# Binding a Micrococcales response regulator with an antibody Fv

A phenylalanine on a target loop meets both chains of the starting antibody, in a site that also offers leucines, glutamates and exposed backbone. The target is a response regulator transcription factor from Micrococcales, possibly a single domain of it.

Target: MARSRFRWAQALLGAGDRNAAEIEAAQALEEAEAMGAAPLAEAVRALGRRGRLDLPGVRRSTTAVLTEREEEVLLLVAQGLTNRQIGERLFISGKTVSVHVSNVLAKLGASGRAEAVSLAHQRGLLEV

Starting Fv: VH: QVQLVQSGAEVKKTGSSVKVSCKASGYNINSRQMHWVRQAPGQALEWMGHFEVFLDAAKYNDKFKGRVTLTVDRSMSTAYMELSSLRSEDTAMYYCKTKIFFAEYWGQGTMVTVSS VL: DIVMTQSPDSLAVSLGERATINCKSSQSLYDSIDKVNDLTWYQQKPGQPPKLLIYWASRLASGVPDRFSGSGSGTDFTLTISSLQAEDVAVYYCQNSLSEPYTFGQGTKVEIK

The two are predicted to dock like this:
């Protein structure tokens, strides 16, 4: 059920039907969370970020202020560090870093890590 | 040698505005939030708000609603705090502060005295 | 807003003796993402800006002597100076670092008895 809805939401987004994709993705996320299917739930959230879908309990940030941790995570991501290396630098787990990366992507409206890095360069985050 | 150097002391009348500067050096001002904290004589510290250059956005303490404006001039590496409609209760030392990983850097403070 | 309440308001301690300052928050300061307590301690001497002592309730900032320690979790936190030195005479503040507004306690003045 949830996997089928996820695949359908992907197809709808690819066809340019963002409203229908949003409805199906929201249902897929609810079902995945209800059954504890964490990898599927994360895949649905990633689809929502890429397609700019408004999903329940997933914030596309409209108060676009990064936390100090999120700023540090973004800086280190833009320098090419892996989540493990970032976690070592910041005394947090690689899983915790992954949560910060997801929150940064949402606040930036970025589709993924590569776009967030591009935005960091464009906005002078890495200037000396 | 991260440094935050603030503008000099100000004496202002009630109803006017003050703009305090905070020049940052030794790091990239775009990469960190700038916080503003004030302290009335003999009183506790009070967080006023912060500005994030990367997202060009601010968050304010609601106690100052509408009177505080935080900005950054990237070309001058300088943050500004403007407080409008000054009252005698606004007499305080005003600090800028940033955090770089697990270290904090504070400006020297700017005394603002408000008299009628 | 998270209200930060310190006790005592002032404290007189003999040189070499232990000083203990308590801080209570009106809400938990536990950060479920980083799995730390976002409670910060500052020292402030007259005419100076605050100095970071402790972050995450218990981690010493760089350059802070190890006679300083922090403990506690959730809503109840303690700053301890194990053997008070003359240079430790100051006002000490706790701060909510979890969420805006980042409120401070009213401060605790530490003096030599």
């Amino acid at each position: 059920m949830a996997r089928s809805r996820f695949r359908w939401a992907q197809a709808l987004l690819g066809a340019g039907d963002r409203n229908a994709a949003e409805i199906e993705a929201a249902q897929a996320l609810e079902e995945a969370e209800a059954m504890g299917a964490a990898p599927l739930a994360e895949a649905v959230r990633a689809l929502g970020r890429r397609g700019r879908l408004d999903l329940p309990g997933v914030r596309r940030s409209t108060t676009a202020v990064l936390t100090e941790r999120e700023e540090e995570v973004l800086l280190l991501v833009a320098q090419g560090l892996t989540n493990r290396q970032i976690g070592e630098r910041l005394f947090i787990s690689g899983k915790t870093v992954s949560v910060h990366v997801s929150n940064v992507l949402a606040k930036l409206g970025a589709s993924g890590r590569a776009e967030a890095v591009s935005l960091a360069h464009q906005r002078g985050l890495l200037e000396v | 040698q991260v440094q935050l150097v603030q503008s000099g002391a100000e004496v202002k009348k009630t109803g006017s505005s003050v703009k305090v500067s905070c020049k940052a050096s030794g790091y990239n001002i775009n990469s960190r939030q700038m916080h503003w904290v004030r302290q009335a004589p003999g009183q506790a510290l009070e967080w006023m708000g912060h500005f994030e250059v990367f997202l060009d956005a601010a968050k304010y303490n609601d106690k100052f609603k509408g009177r505080v404006t935080l900005t950054v001039d990237r070309s001058m590496s300088t943050a500004y705090m403007e407080l409008s409609s000054l009252r005698s209760e606004d007499t305080a030392m005003y600090y800028c502060k940033t955090k770089i990983f697990f270290a904090e850097y504070w400006g020297q403070g700017t005394m603002v005295t408000v008299s009628s | 807003d998270i209200v930060m309440t310190q006790s005592p308001d002032s404290l007189a301690v003999s040189l070499g003796e232990r000083a203990t300052i308590n801080c209570k928050s009106s809400q938990s300061l536990y950060d479920s993402i980083d799995k730390v307590n976002d409670l910060t301690w500052y020292q402030q001497k007259p005419g100076q800006p605050p100095k970071l002592l402790i972050y995450w309730a218990s981690r010493l900032a760089s350059g802070v002597p190890d006679r300083f320690s922090g403990s506690g979790s959730g809503t109840d936190f303690t700053l301890t100076i194990s053997s008070l030195q003359a240079e430790d005479v100051a006002v000490y503040y706790c701060q909510n670092s979890l969420s805006e507004p980042y409120t401070f306690g009213q401060g605790t003045k530490v003096e030599i008895k």

Every structure and binding effect described here is computed, not measured. Numbering is sequential along each chain. Binder residues are marked VH or VL, and unmarked residues belong to the target. Each design is made from and compared with the baseline, the best design so far.

## Design 1

Does VH F54→Y leave binding intact?

No, it is predicted to impair binding. The CDR-H2 phenylalanine nestles among target L66, L74, L108, L119, A120, R123 and L125. Tyrosine picks up E71 but stops packing against L108, L119 and R123. Its hydroxyl probably suits this largely nonpolar pocket poorly.

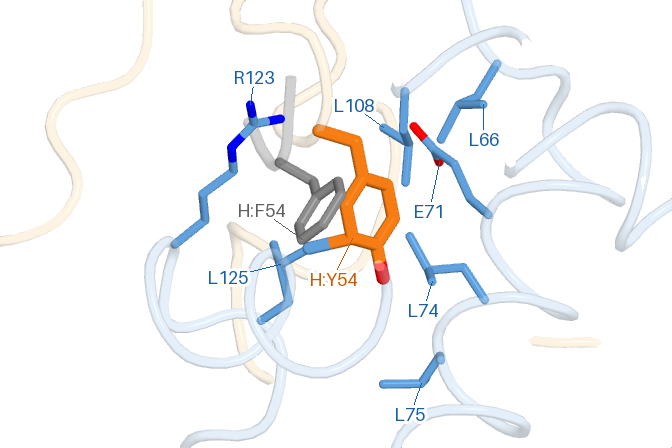
VH F54→Y near target L66, E71 and L74, with the old binder overlaid on the new pose (old side chain gray, new orange, target blue). Only one of the repeated predictions is pictured each time, with dashes for its possible hydrogen bonds; the text follows the consensus of the predictions, so the two can differ.

## Design 2

What effect does VH F102→L have on affinity?

Predicted affinity decreases. The CDR-H3 ring lies against target L90 and F91, whereas leucine reaches only F91. A smaller, branched side chain seems unable to cover the same surface.

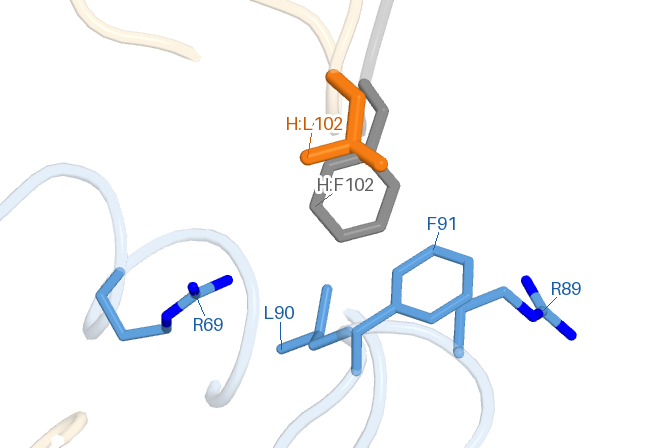
VH F102→L beside target R69, R89, L90 and F91.

## Design 3

Does VH E52→D + VL D34→I + VL W56→Y + VL R59→Q make the binder stick better?

No, predicted binding is far worse, and the complex cannot be modelled reliably. In the baseline, VH E52 hydrogen-bonds to the L66 backbone, VL D34 forms a salt bridge with R69, and VL W56 and VL R59 touch F91. Disturbing any of these could contribute.

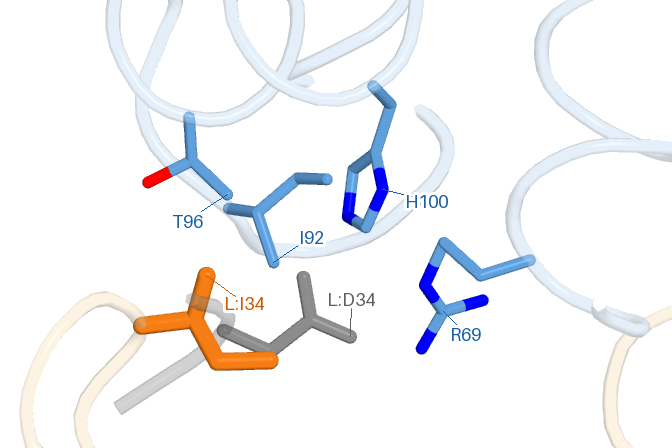
VL D34→I near target R69, I92, T96 and H100, with the variant overlaid on the earlier pose.

## Design 4

How would binding shift with VH E52→Q?

It is predicted to strengthen, and this design becomes the baseline. The CDR-H2 glutamate holds a negative charge close to target E71. Glutamine keeps the packing and the hydrogen bond to the L66 backbone, and adds a hydrogen bond to E71. A neutral amide of similar size plausibly turns repulsion into attraction.

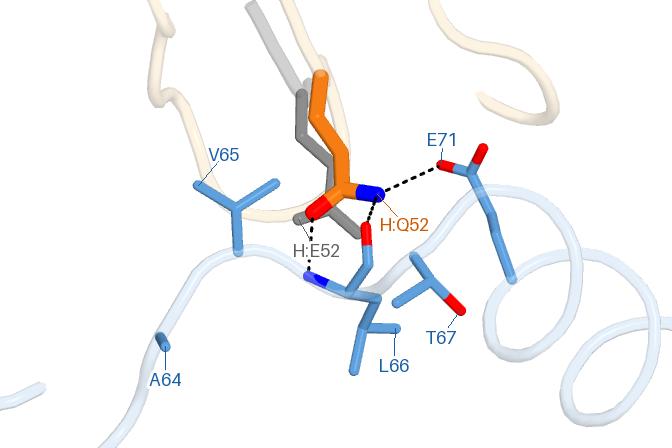
VH E52→Q beside target V65, L66 and E71.

## Design 5

Is binding preserved after VH D56→F + VH K99→L + VH F101→N + VL D34→W?

No, predicted binding is severely impaired, with no dependable placement of the binder. Beforehand, VH D56 has no steady partner, VH K99 touches E68, VH F101 lies across E72, L76, R89 and L90, and VL D34 pairs with R69. Losing that ring or salt bridge could be costly, but the edits cannot be judged separately.

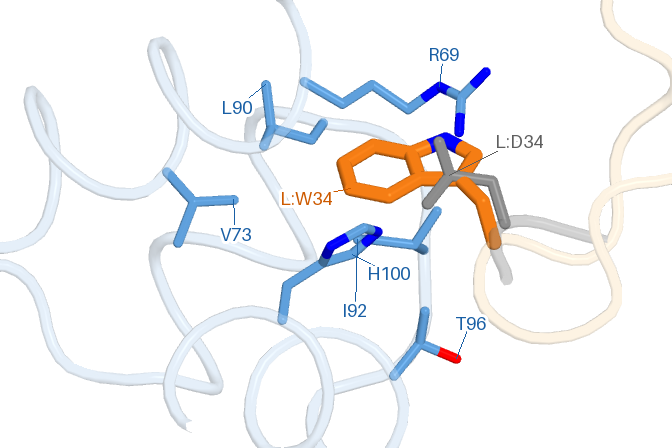
VL D34→W among target R69, L90, I92 and H100.

## Design 6

How does VH S31→R affect affinity?

There is no discernible predicted effect, so serine stays. This CDR-H1 serine only grazes E71 and L125. Arginine rests against L75 and L125 and hydrogen-bonds to the backbone of L125 and E127. However, VH N28 loses its packing with E127 and VH Q33 its backbone hydrogen bond to E71, so gains and losses may cancel.

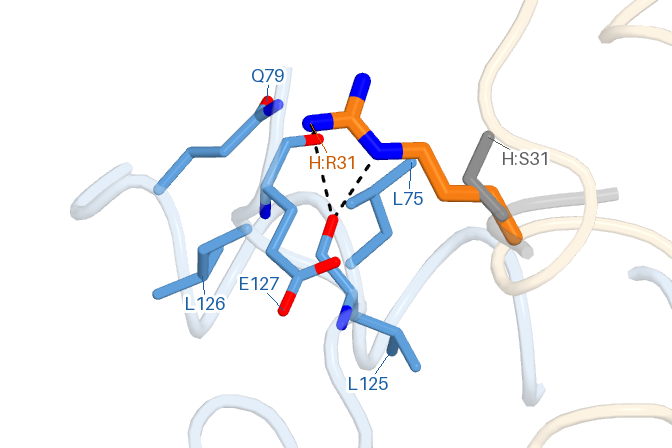
VH S31→R near target L75, L125 and E127.

## Design 7

Would you expect VH F102→L to improve binding on the present baseline?

No, it makes predicted binding worse. The ring's contacts with L90 and F91 disappear, and leucine finds no lasting partner. VL W56 also trades F91 for R69, and VL D34 leaves I92, suggesting that the ring helps organize its neighbours.

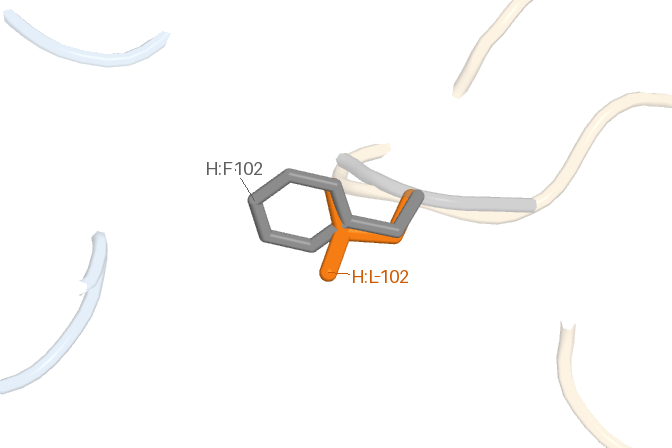
VH F102→L, with the old binder overlaid on the new pose.

## Design 8

What would happen to binding if the binder took on VH N30→I?

It is predicted to strengthen, and the edit joins the baseline. This CDR-H1 position exchanges a hydrogen bond to the G124 backbone for packing against R123 and L125. Elsewhere, VH R32 gains a salt bridge with E72, although VH F54 loses L66. The benefit may come from burying nonpolar surface, from the surrounding adjustments, or both.

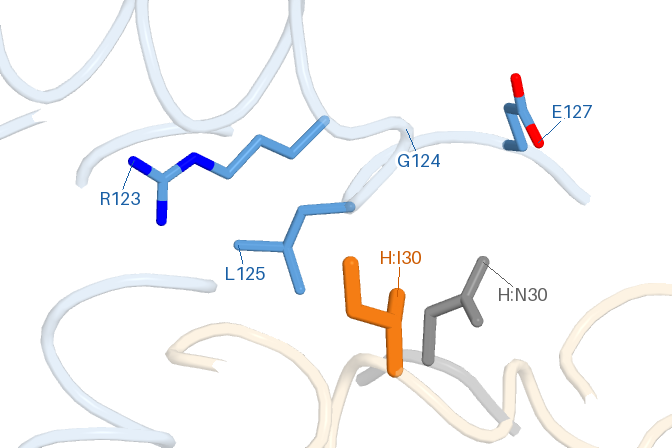
VH N30→I beside target R123, G124, L125 and E127.

## Design 9

With VH I30 in place, does VH F102→L leave binding intact?

No, it impairs modelled binding. Leucine keeps F91 but gives up L90, while packing lapses between VH F101 and E72 and between VL W56 and F91. Removing the ring again appears to loosen the surrounding patch.

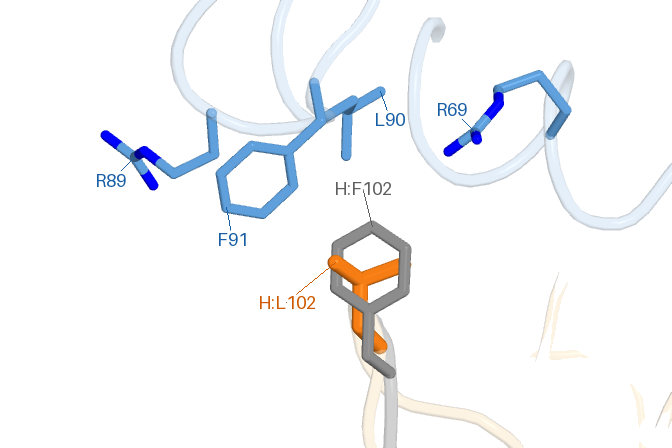
VH F102→L near target R69, R89, L90 and F91.

## Design 10

What does VH I100→N do to affinity?

Computed affinity decreases. The CDR-H3 isoleucine only brushes E72, and asparagine makes no stable contact, yet the binder shifts. VH K99 gains a salt bridge with E68, while VH I30 leaves R123 and L125 and VH N28 loses its hydrogen bond to L125. Direct contacts explain little here, though isoleucine may support the loop's shape.

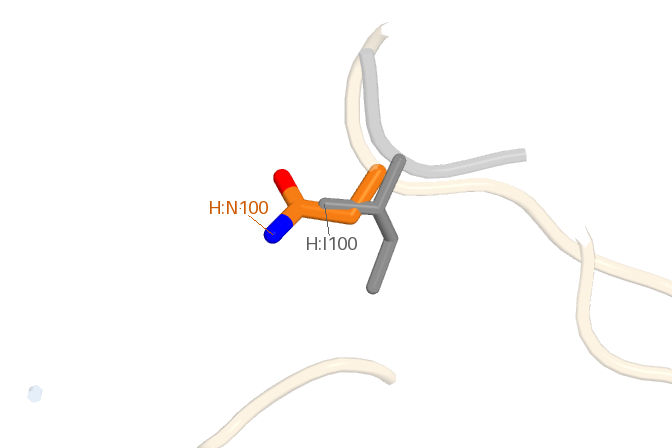
VH I100→N, with the old binder superimposed on the new pose.

## Design 11

Does VH H35→W + VH F54→Y + VH L55→I + VL D34→F give a tighter hold?

No, predicted binding is much worse, and no trustworthy bound structure emerges. In the baseline, VH H35 hydrogen-bonds to E68, VH F54 fills the leucine-rich pocket, VH L55 touches V65 and L66, and VL D34 pairs with R69. The tyrosine is unfavorable alone in design 1, but its share of this loss is unknown.

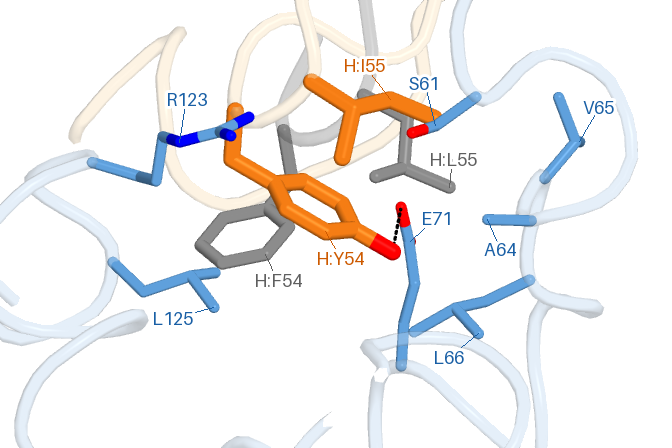
VH F54→Y + VH L55→I near target V65, L66, E71 and R123.

## Design 12

How would binding respond to VH Q33→A + VH V53→A + VH L55→Q + VL L60→R?

It is predicted to strengthen, and all four edits carry forward. VH A33 still touches E68 but gives up glutamine's contacts with L66 and E71. VH Q55 lies against V65 and L66, as leucine does. VH position 53 and VL position 60 have no steady target contact before or after.

Nearby, VH N28, VH H35 and VH F54 gain packing against E127, E68 and L66 respectively, while VH I30 and VH Q52 lose some. The loops may settle more comfortably, but no single edit can be credited.

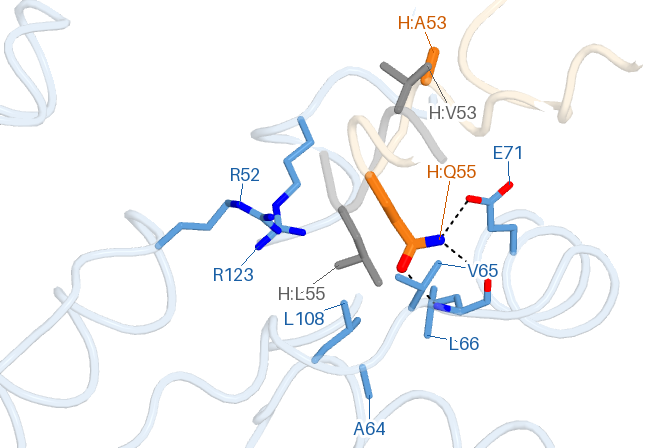
VH L55→Q + VH V53→A near target V65, L66 and E71.

## Design 13

Does binding hold up after VL D34→N?

No, it is predicted to suffer. The CDR-L1 aspartate forms a salt bridge with R69, touches I92 and hydrogen-bonds to H100. Asparagine retains only the H100 bond, and VH H35 loses its hydrogen bond to E68. Since the two side chains are similar in size, the missing negative charge is the likely cause.

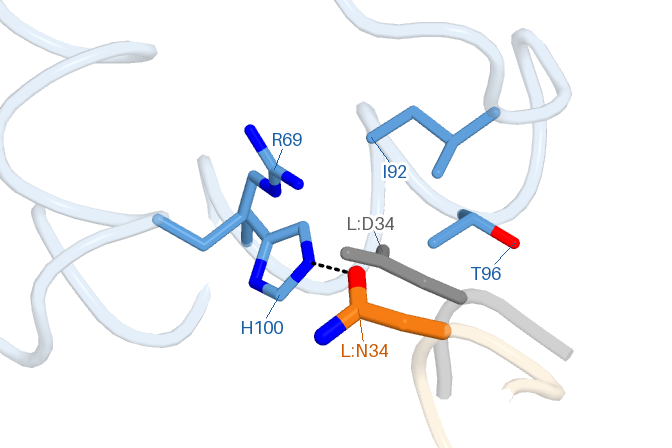
VL D34→N beside target R69, I92, T96 and H100.

## Design 14

What is the effect of VH F101→Y on affinity?

None is discernible in the prediction, and the baseline stands. Both CDR-H3 residues cover E72, L76, R89 and L90 and hydrogen-bond through their backbone to E72. The hydroxyl appears to be tolerated without adding anything.

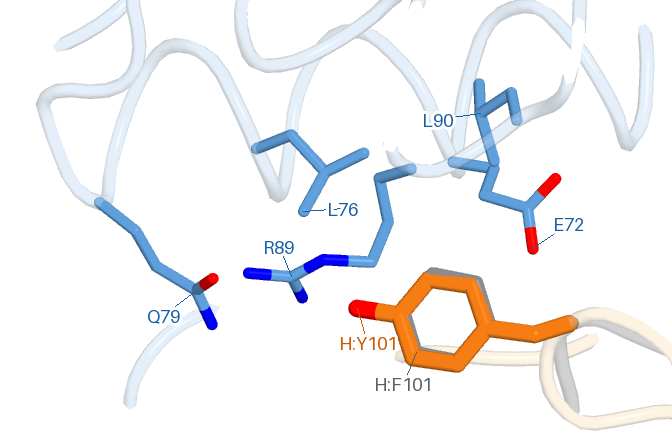
VH F101→Y among target E72, L76, R89 and L90.

## Design 15

Does VH F102→L help the baseline from design 12 stick better?

No, predicted binding worsens. Leucine touches F91 but misses L90, this time with no contacts changing elsewhere. That suggests the ring's own coverage matters, beyond any support for its neighbours.

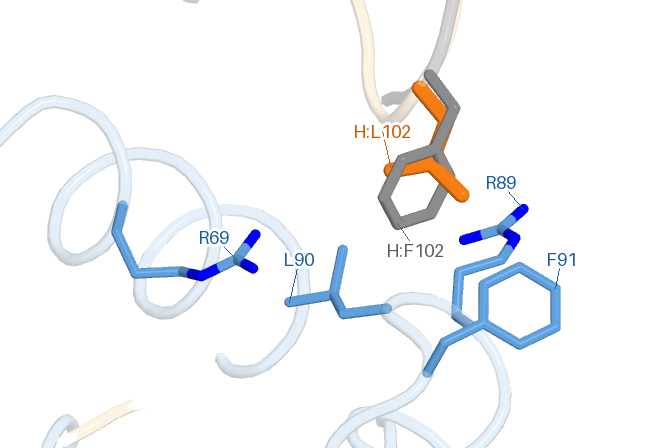
VH F102→L alongside target R69, R89, L90 and F91.

## Design 16

How would binding shift with VH F102→Y?

It is predicted to stay about level, so phenylalanine remains. Tyrosine preserves the packing against L90 and F91 and adds hydrogen bonds to R69 and the L90 backbone. These may only repay the cost of taking the hydroxyl out of water.

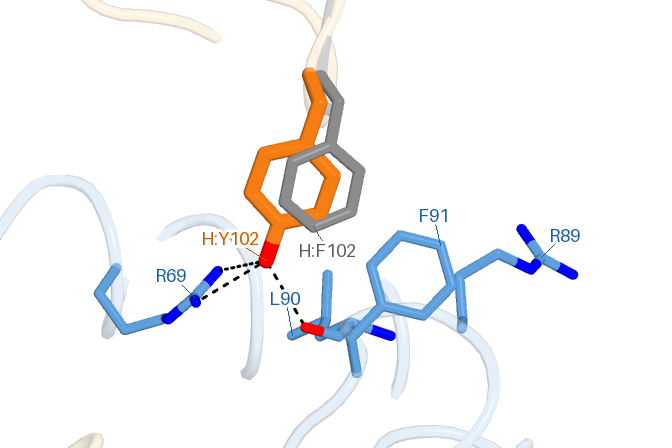
VH F102→Y near target R69, L90 and F91, with the old binder overlaid on the new pose.

## Design 17

Does VH I30→V leave binding intact?

Yes, predicted binding is essentially untouched, and the baseline keeps isoleucine. In this baseline VH I30 rests against G124, and valine does the same. The smaller branched side chain seems sufficient.

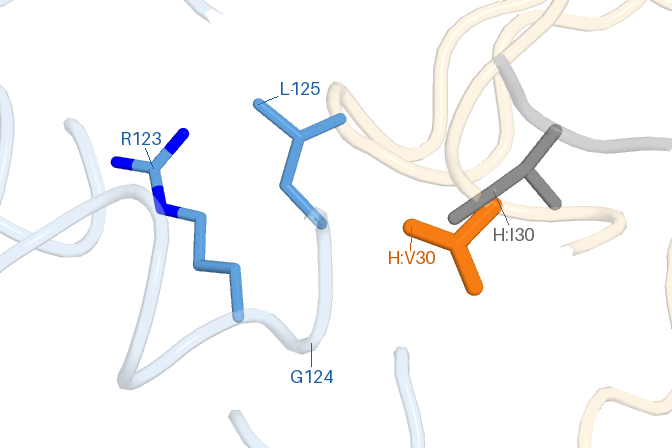
VH I30→V beside target R123, G124 and L125.

## What the target wants

Design 12 is the best overall, with far better predicted binding than the start. It carries VH N30→I + VH Q33→A + VH E52→Q + VH V53→A + VH L55→Q + VL L60→R, and its interface is modelled with confidence.

Final Fv: VH: QVQLVQSGAEVKKTGSSVKVSCKASGYNIISRAMHWVRQAPGQALEWMGHFQAFQDAAKYNDKFKGRVTLTVDRSMSTAYMELSSLRSEDTAMYYCKTKIFFAEYWGQGTMVTVSS VL: DIVMTQSPDSLAVSLGERATINCKSSQSLYDSIDKVNDLTWYQQKPGQPPKLLIYWASRRASGVPDRFSGSGSGTDFTLTISSLQAEDVAVYYCQNSLSEPYTFGQGTKVEIK

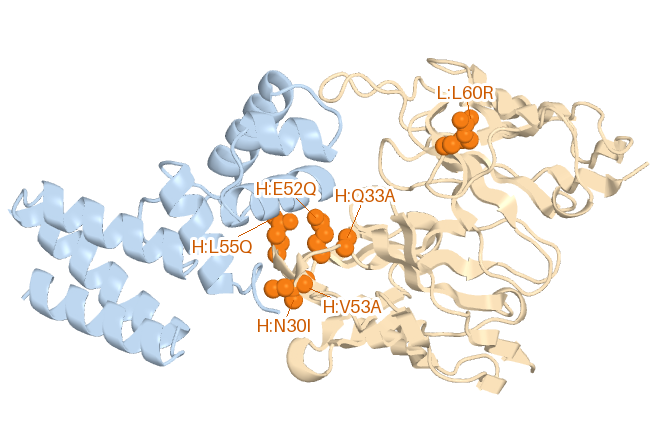
The final complex, with the target pale blue, the binder pale orange and side chains that differ from the start as orange spheres.

The predictions favor aromatic rings on the target's nonpolar patches. VH position 54 prefers phenylalanine to tyrosine in the pocket around L74, A120 and L125. Either ring serves at VH 101, against L76 and L90, and at VH 102, against L90 and F91.

They also favor attention to charge, with aspartate at VL 34 facing R69 and neutral glutamine at VH 52 beside E71. At VH 30, isoleucine or valine suits the loop around G124. Hydrogen bonds from VH N28 and VH R74 to the target's backbone, and from VH H35 to E68, complete the polar framework, though no design tests them alone.

The computed results argue against leucine at VH 102, glutamate at VH 52, an uncharged VL 34, and asparagine at VH 100, even though that position hardly meets the target. Extra hydrogen bonds alone, as with VH R31 or VH Y102, do not ensure stronger predicted binding.